Researcher: How does a small helical protein grip a patch where greasy aromatic rings lie among polar, charged side chains? That is the problem posed by this site on a lipocalin-like domain-containing protein from Flavobacterium.

The target sequence: MVLSLFTFANCKNNQDKILGGTWSIKEIRVNQKNFLPFLYVNTFGFHCEDKSAWFHASYFFESDKLANWEVVENNGIFDSIKIKSKIKIYNDSFKIKITKSTESEQLHLIMESKNVYISAYKIVDDY

The starting 66-residue minibinder: NEEEEILEEFRRKLLKQYGEEIAEGEENGDPNVMTEEEAEEKADEFIEEYGEEWLEFFKDLKELQQ

The predicted pose of the binder on its target:
């Protein structure tokens, strides 16, 4: 059944809508070391319709445009996202925290796994 | 020895990326595109600043493949 006539029709819940889109990386650490200089492009994205994700290449790995993501709730609270990717630093479960700036209305995402810390701001909504 | 080979590979990757930027800038008529000499200097400065971190990440990322 084709239910999507427009972008928002396929985002089934508010969690996925909030995460869907393009995020601009402000900070990324791998094993507590600054990884940002080694990224070719400081963005990544989630698509809420098909739960796909995309990550750009770095000096250490090729891009992955075919990654997948899923939010995992504990006790009705958003607290983690599981990402499946060919890129090992992203292929993990991340605790997430999303806040909204009262001044700019900009969404800020913090993602943390065992080895990786990411701080990013949303720059494009998913459509 | 091994570290020198790894850093030389990193330098080649930097120069390849800078070369693509030079070619794109020349194609677009950008008067501010860097020269090949500037690219060489930029690569050397990047390795001086980030070479140790590159080596550490090289090891870290191999271990994450477990």
């Amino acid at each position: 059944m084709v239910l999507s006539l427009f972008t928002f029709a396929n985002c089934k819940n508010n969690q996925d809508k909030i995460l869907g889109g393009t995020w601009s990386i402000k900070e990324i650490r791998v094993n507590q070391k600054n990884f940002l200089p080694f990224l070719y492009v400081n963005t990544f994205g989630f698509h809420c319709e098909d739960k796909s994700a995309w990550f750009h290449a770095s000096y250490f790995f090729e891009s992955d445009k075919l990654a997948n993501w899923e939010v995992v709730e504990n006790n009705g609270i958003f607290d983690s996202i599981k990402i499946k990717s060919k890129i090992k630093i992203y292929n993990d479960s991340f605790k997430i925290k999303i806040t909204k700036s009262t001044e700019s209305e900009q969404l800020h995402l913090i993602m943390e796994s065992k080895n990786v810390y990411i701080s990013a701001y949303k720059i494009v909504d998913d459509y | 020895n091994e570290e020198e080979e790894i850093l030389e590979e990193f330098r080649r990757k930097l120069l390849k990326q800078y070369g693509e930027e030079i070619a794109e800038g020349e194609e677009n008529g950008d008067p501010n595109v860097m020269t090949e000499e500037e690219a060489e200097e930029k690569a050397d400065e990047f390795i001086e600043e980030y070479g140790e971190e590159w080596l550490e990440f090289f090891k870290d990322l191999k271990e994450l493949q477990q």

Modeller: All the structures and binding effects here come from computer prediction, not from experiment. Each mutant is built on the best design so far and compared with it.

Researcher: Take two replacements in the binder's second helix, tryptophan 54 to tyrosine and phenylalanine 57 to leucine. Both old residues lie against target Phe38 and Phe60, and Phe57 also meets target Val30, Lys33, Asn34 and Phe35.

Modeller: The mutant ranks far better and becomes the best design so far. Tyr54 keeps both rings, and Leu57 gives up only Asn34. Binder Glu53 now touches that asparagine and hydrogen-bonds to its backbone, while binder Lys13 settles against target Tyr59. Smaller side chains may let the helix seat more snugly, though neither can take sole credit.

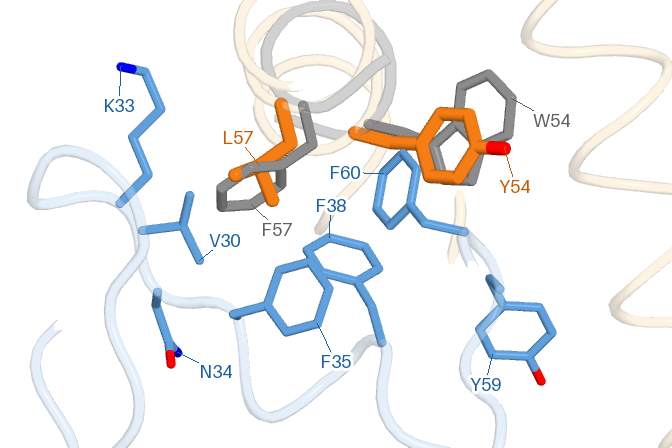
Tryptophan 54 to tyrosine and phenylalanine 57 to leucine near target Phe35, Phe38 and Phe60, with old side chains gray, new ones orange and target residues blue. Dashes in these pictures mark polar contacts in a single prediction; the text counts only contacts that most of the models share.

Researcher: What about glutamine 17 to histidine, in the first helix? The glutamine rests on target Tyr40 and Tyr59.

Modeller: This is expected to enhance affinity, and it is kept. His17 retains both neighbours and adds a hydrogen bond to Tyr59. A compact polar ring plausibly suits tyrosines, which offer both a flat face and a hydroxyl.

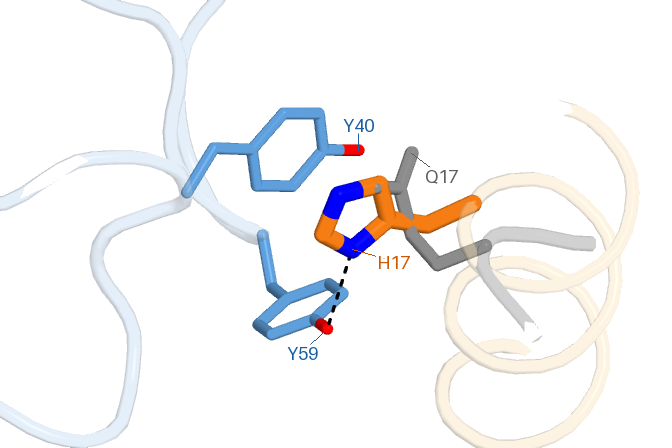
Glutamine 17 to histidine beside target Tyr40 and Tyr59.

Researcher: Binder Phe58 touches target Phe60. How does phenylalanine 58 to lysine fare?

Modeller: It ranks about the same and is not adopted. Lys58 still meets Phe60, probably through its hydrocarbon stem, so a ring seems unnecessary here.

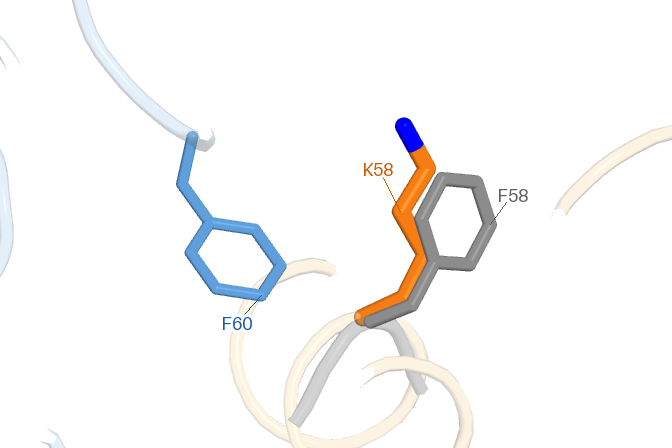
Phenylalanine 58 to lysine beside target Phe60.

Researcher: Suppose we pair histidine 17 to tyrosine with phenylalanine 58 to glutamine, changing the partners of the target's two tyrosines and its Phe60.

Modeller: The pair ranks worse. Gln58 stays on Phe60, but Tyr17 holds only Tyr40, and binder Glu53 no longer nestles against target Asn34. Losing touch with Tyr59 may be the cost, although the replacements are not separated.

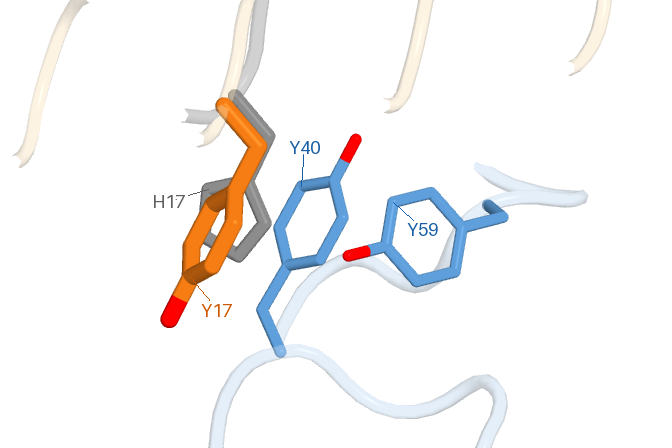
Histidine 17 to tyrosine with target Tyr40 and Tyr59.

Researcher: Consider isoleucine 6 to phenylalanine, histidine 17 to proline and tyrosine 54 to tryptophan. Ile6 has no regular partner, His17 holds the target tyrosines, and Tyr54 sits on target Phe38 and Phe60.

Modeller: That mutant ranks far worse, and the prediction cannot place it reliably on the target. Proline lacks the backbone hydrogen that a helix needs, making it a natural suspect, but the other two may contribute.

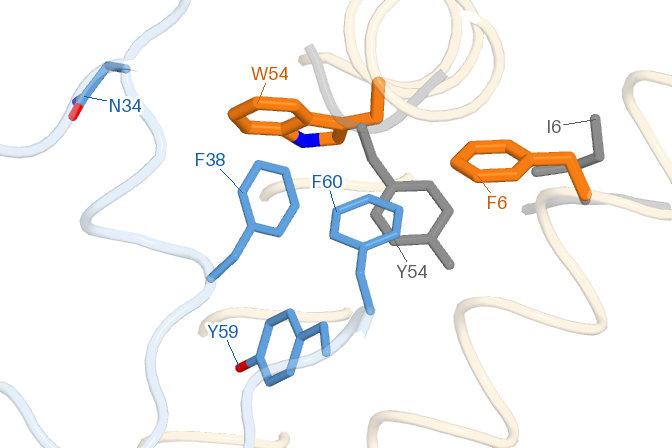
Isoleucine 6 to phenylalanine and tyrosine 54 to tryptophan, with target Phe38, Tyr59 and Phe60.

Researcher: And phenylalanine 10 to isoleucine with glutamine 65 to glutamate? Phe10, in the first helix, spans target Phe38 and Tyr59; Gln65, in the tail, grazes target Lys88.

Modeller: Together they are expected to reduce affinity. Ile10 reaches only Tyr59, and Glu65 stays marginal. Binder Phe46 gains Tyr59, but binder Lys13 and His17 lose their hydrogen bonds to it. Isoleucine's branching close to the backbone may unsettle this cluster, though the glutamate is not ruled out.

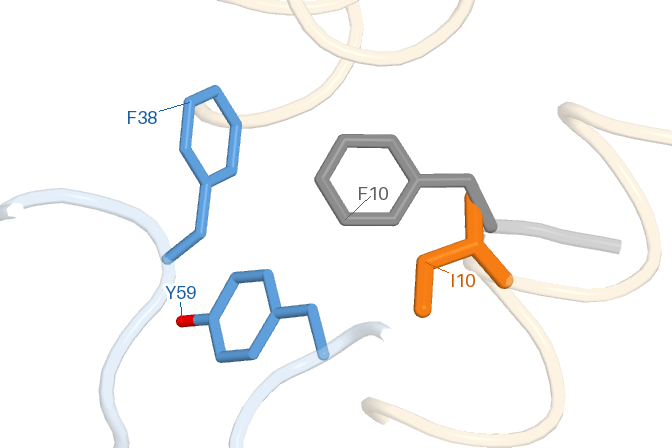
Phenylalanine 10 to isoleucine near target Phe38 and Tyr59.

Researcher: Now glutamate 21 to leucine, glutamate 53 to leucine and phenylalanine 58 to lysine. Glu21 makes no lasting contact, Glu53 meets target Asn34 and Phe38, and Phe58 meets target Phe60.

Modeller: This ranks better, and all three carry forward. Leu53 gives up the hydrogen bond to Asn34 but lies against target Lys33, Asn34 and Phe38. Lys58 keeps Phe60, and Leu21 remains unengaged. Since the lysine alone changes little, a nonpolar residue beside Phe38 is the likeliest explanation, though Leu21 could help indirectly.

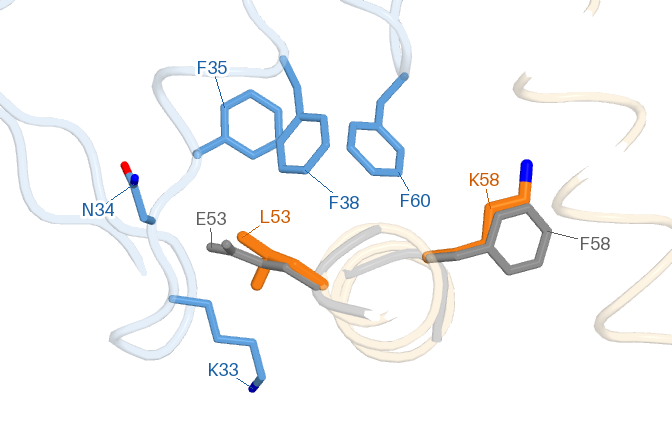
Glutamate 53 to leucine and phenylalanine 58 to lysine, with target Lys33, Asn34, Phe38 and Phe60.

Researcher: Binder Leu14 leans on target Tyr59, and Lys58 on target Phe60. What follows from leucine 14 to phenylalanine plus lysine 58 to arginine?

Modeller: Predicted affinity is sharply reduced. Both new residues keep those partners, but binder His17 loses Tyr59 entirely and binder Phe46 leaves target Phe38. The larger ring at 14 may crowd its neighbours, with arginine's share unknown.

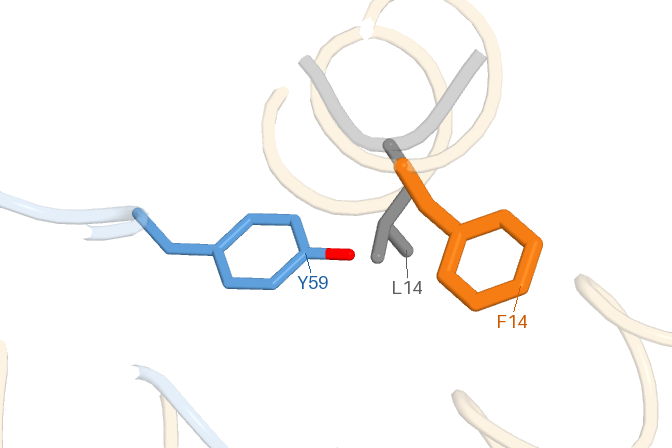
Leucine 14 to phenylalanine beside target Tyr59.

Researcher: What of phenylalanine 46 to tyrosine and tyrosine 50 to phenylalanine? Both second-helix rings cover target Pro37 and Phe38, and Phe46 also reaches target Tyr59.

Modeller: The ranking is essentially unchanged, so neither is kept. Phe50 retains its contacts, while Tyr46 trades Phe38 and Tyr59 for a hydrogen bond to the Pro37 backbone. Gains and losses may cancel.

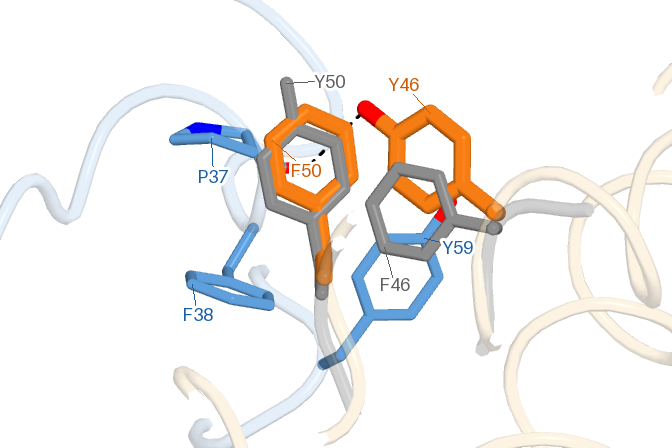
Phenylalanine 46 to tyrosine and tyrosine 50 to phenylalanine, with target Pro37, Phe38 and Tyr59.

Researcher: Take histidine 17 to arginine with lysine 58 to phenylalanine, again facing target Tyr40, Tyr59 and Phe60.

Modeller: It ranks about level, and the best design so far stands. Phe58 meets Phe60, and Arg17 lies against both tyrosines without the hydrogen bond. Arginine's flat, charged end may serve as well as the ring.

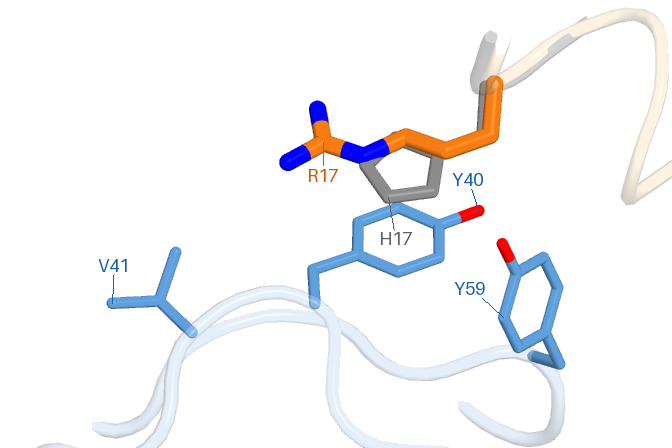
Histidine 17 to arginine near target Tyr40, Val41 and Tyr59.

Researcher: How about tyrosine 54 to alanine and glutamine 66 to leucine? Tyr54 bridges target Phe38 and Phe60, while the terminal Gln66 has no consistent partner.

Modeller: This mutant ranks worse. Ala54 touches only Phe38, Leu66 finds no partner either, and binder His17 loses its hydrogen bond. A methyl group is probably too short to bridge the rings.

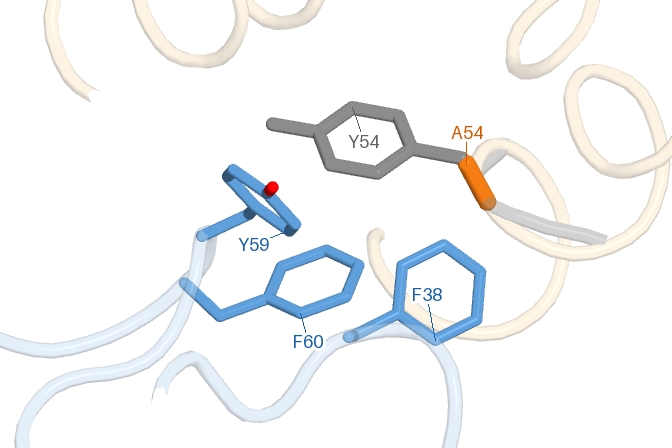
Tyrosine 54 to alanine with target Phe38, Tyr59 and Phe60.

Researcher: Binder Leu53 covers target Lys33, Asn34 and Phe38, and binder Leu61 meets target Phe60 and Phe61. What happens with leucine 53 to tyrosine and leucine 61 to arginine?

Modeller: They are expected to reduce affinity greatly, and no dependable bound arrangement emerges. Arginine would put charge into a greasy patch near target Lys88, and tyrosine adds bulk; either might be responsible.

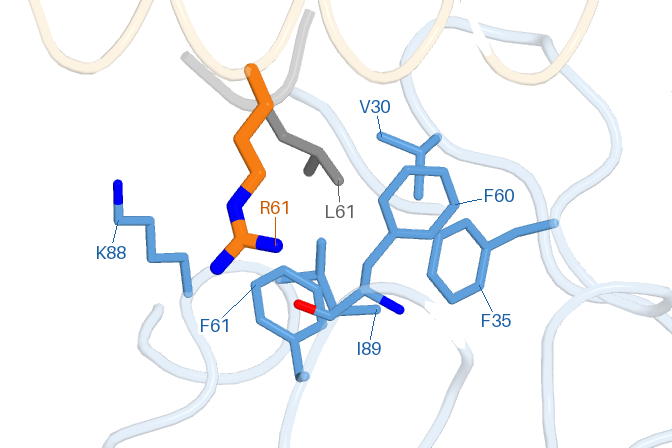
Leucine 61 to arginine, overlaid on the earlier design's pose, near target Phe60, Phe61 and Lys88.

Researcher: Suppose we combine leucine 53 to glutamate, tyrosine 54 to tryptophan and leucine 57 to phenylalanine. These starting residues would displace a group gathered around target Phe38 and reaching Lys33 and Phe60.

Modeller: The combination ranks far worse. Trp54 adds target Tyr59 and Phe57 regains target Asn34, but Glu53 keeps only Phe38, and the hold of binder Lys13 and His17 on Tyr59 loosens. Large rings may touch more while spoiling the fit around them.

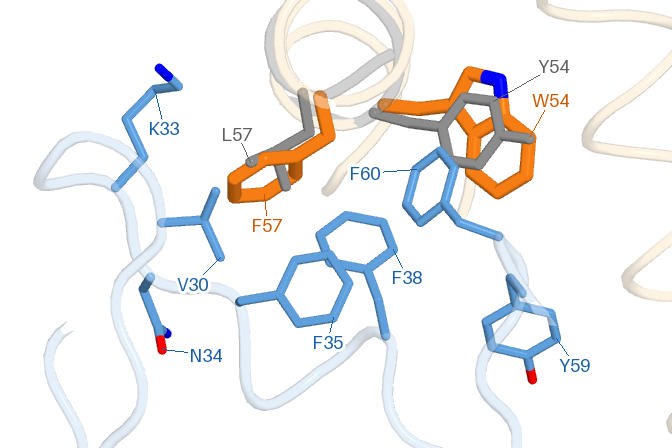
Leucine 57 to phenylalanine and tyrosine 54 to tryptophan, with target Asn34, Phe38, Tyr59 and Phe60.

Researcher: And phenylalanine 10 to tyrosine alone, where the ring meets target Phe38 and Tyr59?

Modeller: That ranks worse. Tyr10 keeps both partners, but binder Phe46 loses Phe38. The added hydroxyl may fit poorly in this nonpolar cluster.

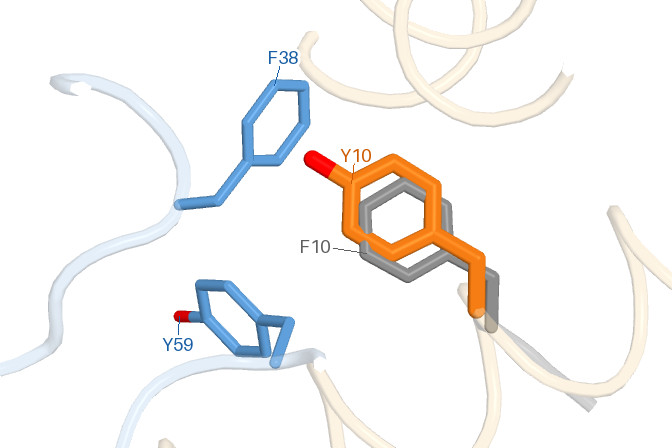
Phenylalanine 10 to tyrosine beside target Phe38 and Tyr59.

Researcher: Consider tyrosine 54 to methionine with glutamate 56 to tryptophan. Tyr54 lies on target Phe38 and Phe60, and Glu56 on target Lys33.

Modeller: A large reduction in affinity is predicted, with the binder's position left uncertain. The mutant removes both an aromatic bridge and an acid beside a lysine, and this comparison cannot say which matters.

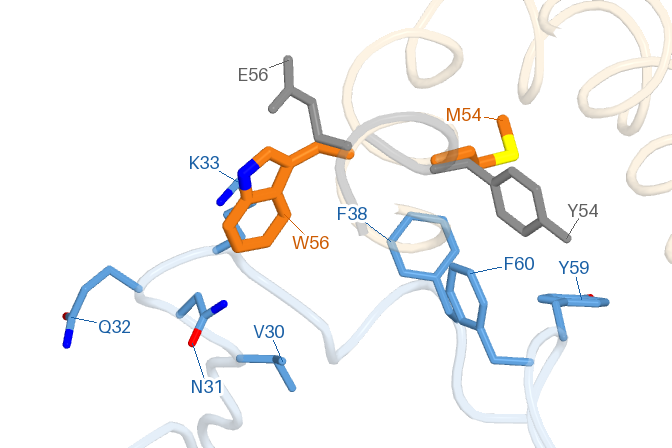
Tyrosine 54 to methionine and glutamate 56 to tryptophan, overlaid on the earlier design's pose, with target Lys33, Phe38 and Phe60.

Researcher: What does phenylalanine 10 to leucine do at that spot by target Phe38 and Tyr59?

Modeller: Expected affinity hardly moves, and Phe10 stays. Leu10 touches only Tyr59, like isoleucine, so losing Phe38 is apparently tolerable in itself. Side-chain shape may matter more than aromaticity here.

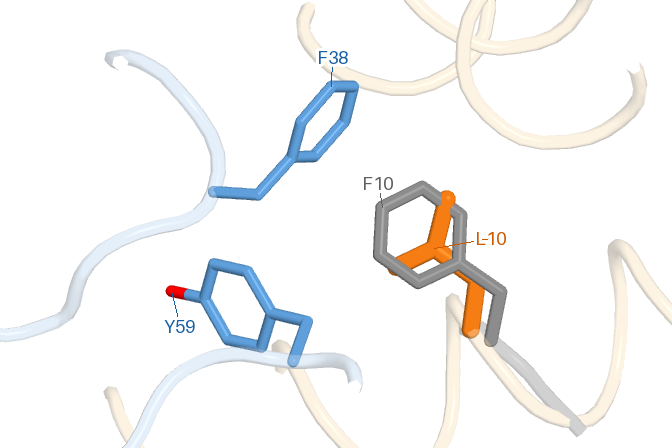
Phenylalanine 10 to leucine near target Phe38 and Tyr59.

Researcher: How does glutamate 56 to tryptophan fare by itself, next to target Lys33?

Modeller: It ranks far worse, again without a trustworthy placement. This replacement could therefore explain the previous paired result without the methionine. A bulky ring may obstruct the target loop, and the favorable charge is lost too.

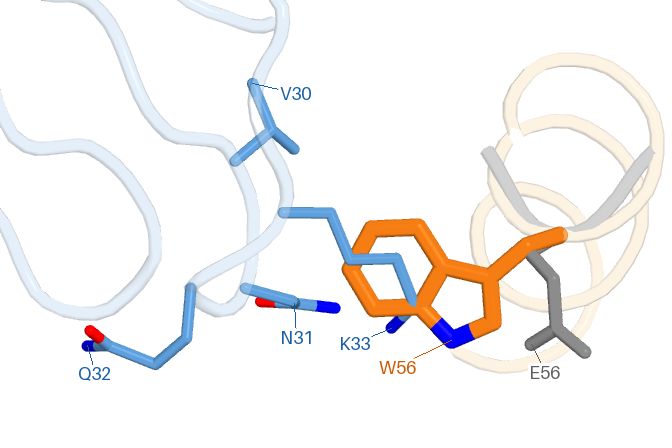
Glutamate 56 to tryptophan, overlaid on the earlier design's pose, beside target Val30, Asn31, Gln32 and Lys33.

Researcher: And histidine 17 to arginine alone, in place of the ring on target Tyr40 and Tyr59?

Modeller: It ranks much the same, so histidine remains. Arg17 touches both tyrosines without hydrogen-bonding, which suggests that this particular bond is dispensable.

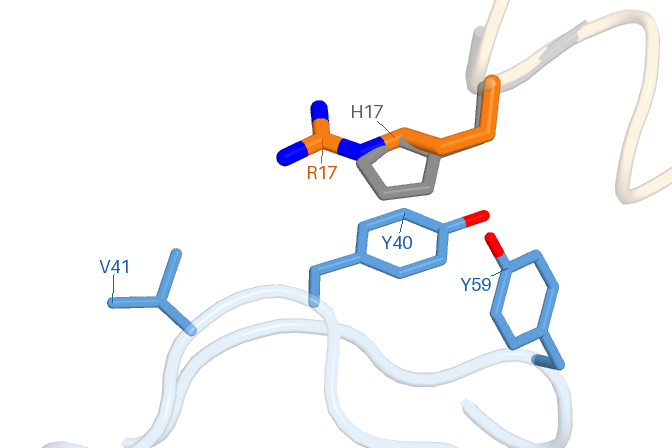
Histidine 17 to arginine with target Tyr40, Val41 and Tyr59.

Researcher: Which design comes out best overall?

Modeller: The one carrying His17, Leu21, Leu53, Tyr54, Leu57 and Lys58. It ranks far better than the start, and its interface is predicted with confidence.

Its sequence: NEEEEILEEFRRKLLKHYGELIAEGEENGDPNVMTEEEAEEKADEFIEEYGELYLELKKDLKELQQ

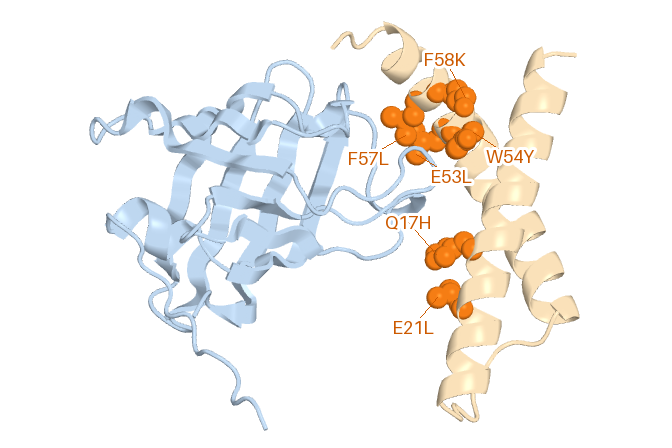
The final complex, with the target pale blue, the binder pale orange and side chains that differ from the start as orange spheres.

Researcher: So what does this target want from a binder?

Modeller: The predictions favor closely fitted nonpolar side chains over target Phe38, Tyr59 and Phe60. On the binder's second helix, that means rings at 46 and 50, leucines at 53, 57 and 61, and tyrosine at 54. Position 58 accepts lysine or phenylalanine. At the rim, they favor keeping Glu56 beside target Lys33, which also forms a salt bridge with binder Asp60.

On the first helix, the favored arrangement surrounds target Tyr59 with phenylalanine or leucine at 10, Lys13 bonded to the tyrosine's backbone, Leu14, and histidine or arginine at 17.

The clearest things to avoid are tryptophan at binder position 56 and tyrosine at 10. Combined mutants also caution against larger rings at 14, 53, 54 and 57, alanine at 54, proline at 17 and arginine at 61. In these predictions, added bulk often disturbs more than it gains.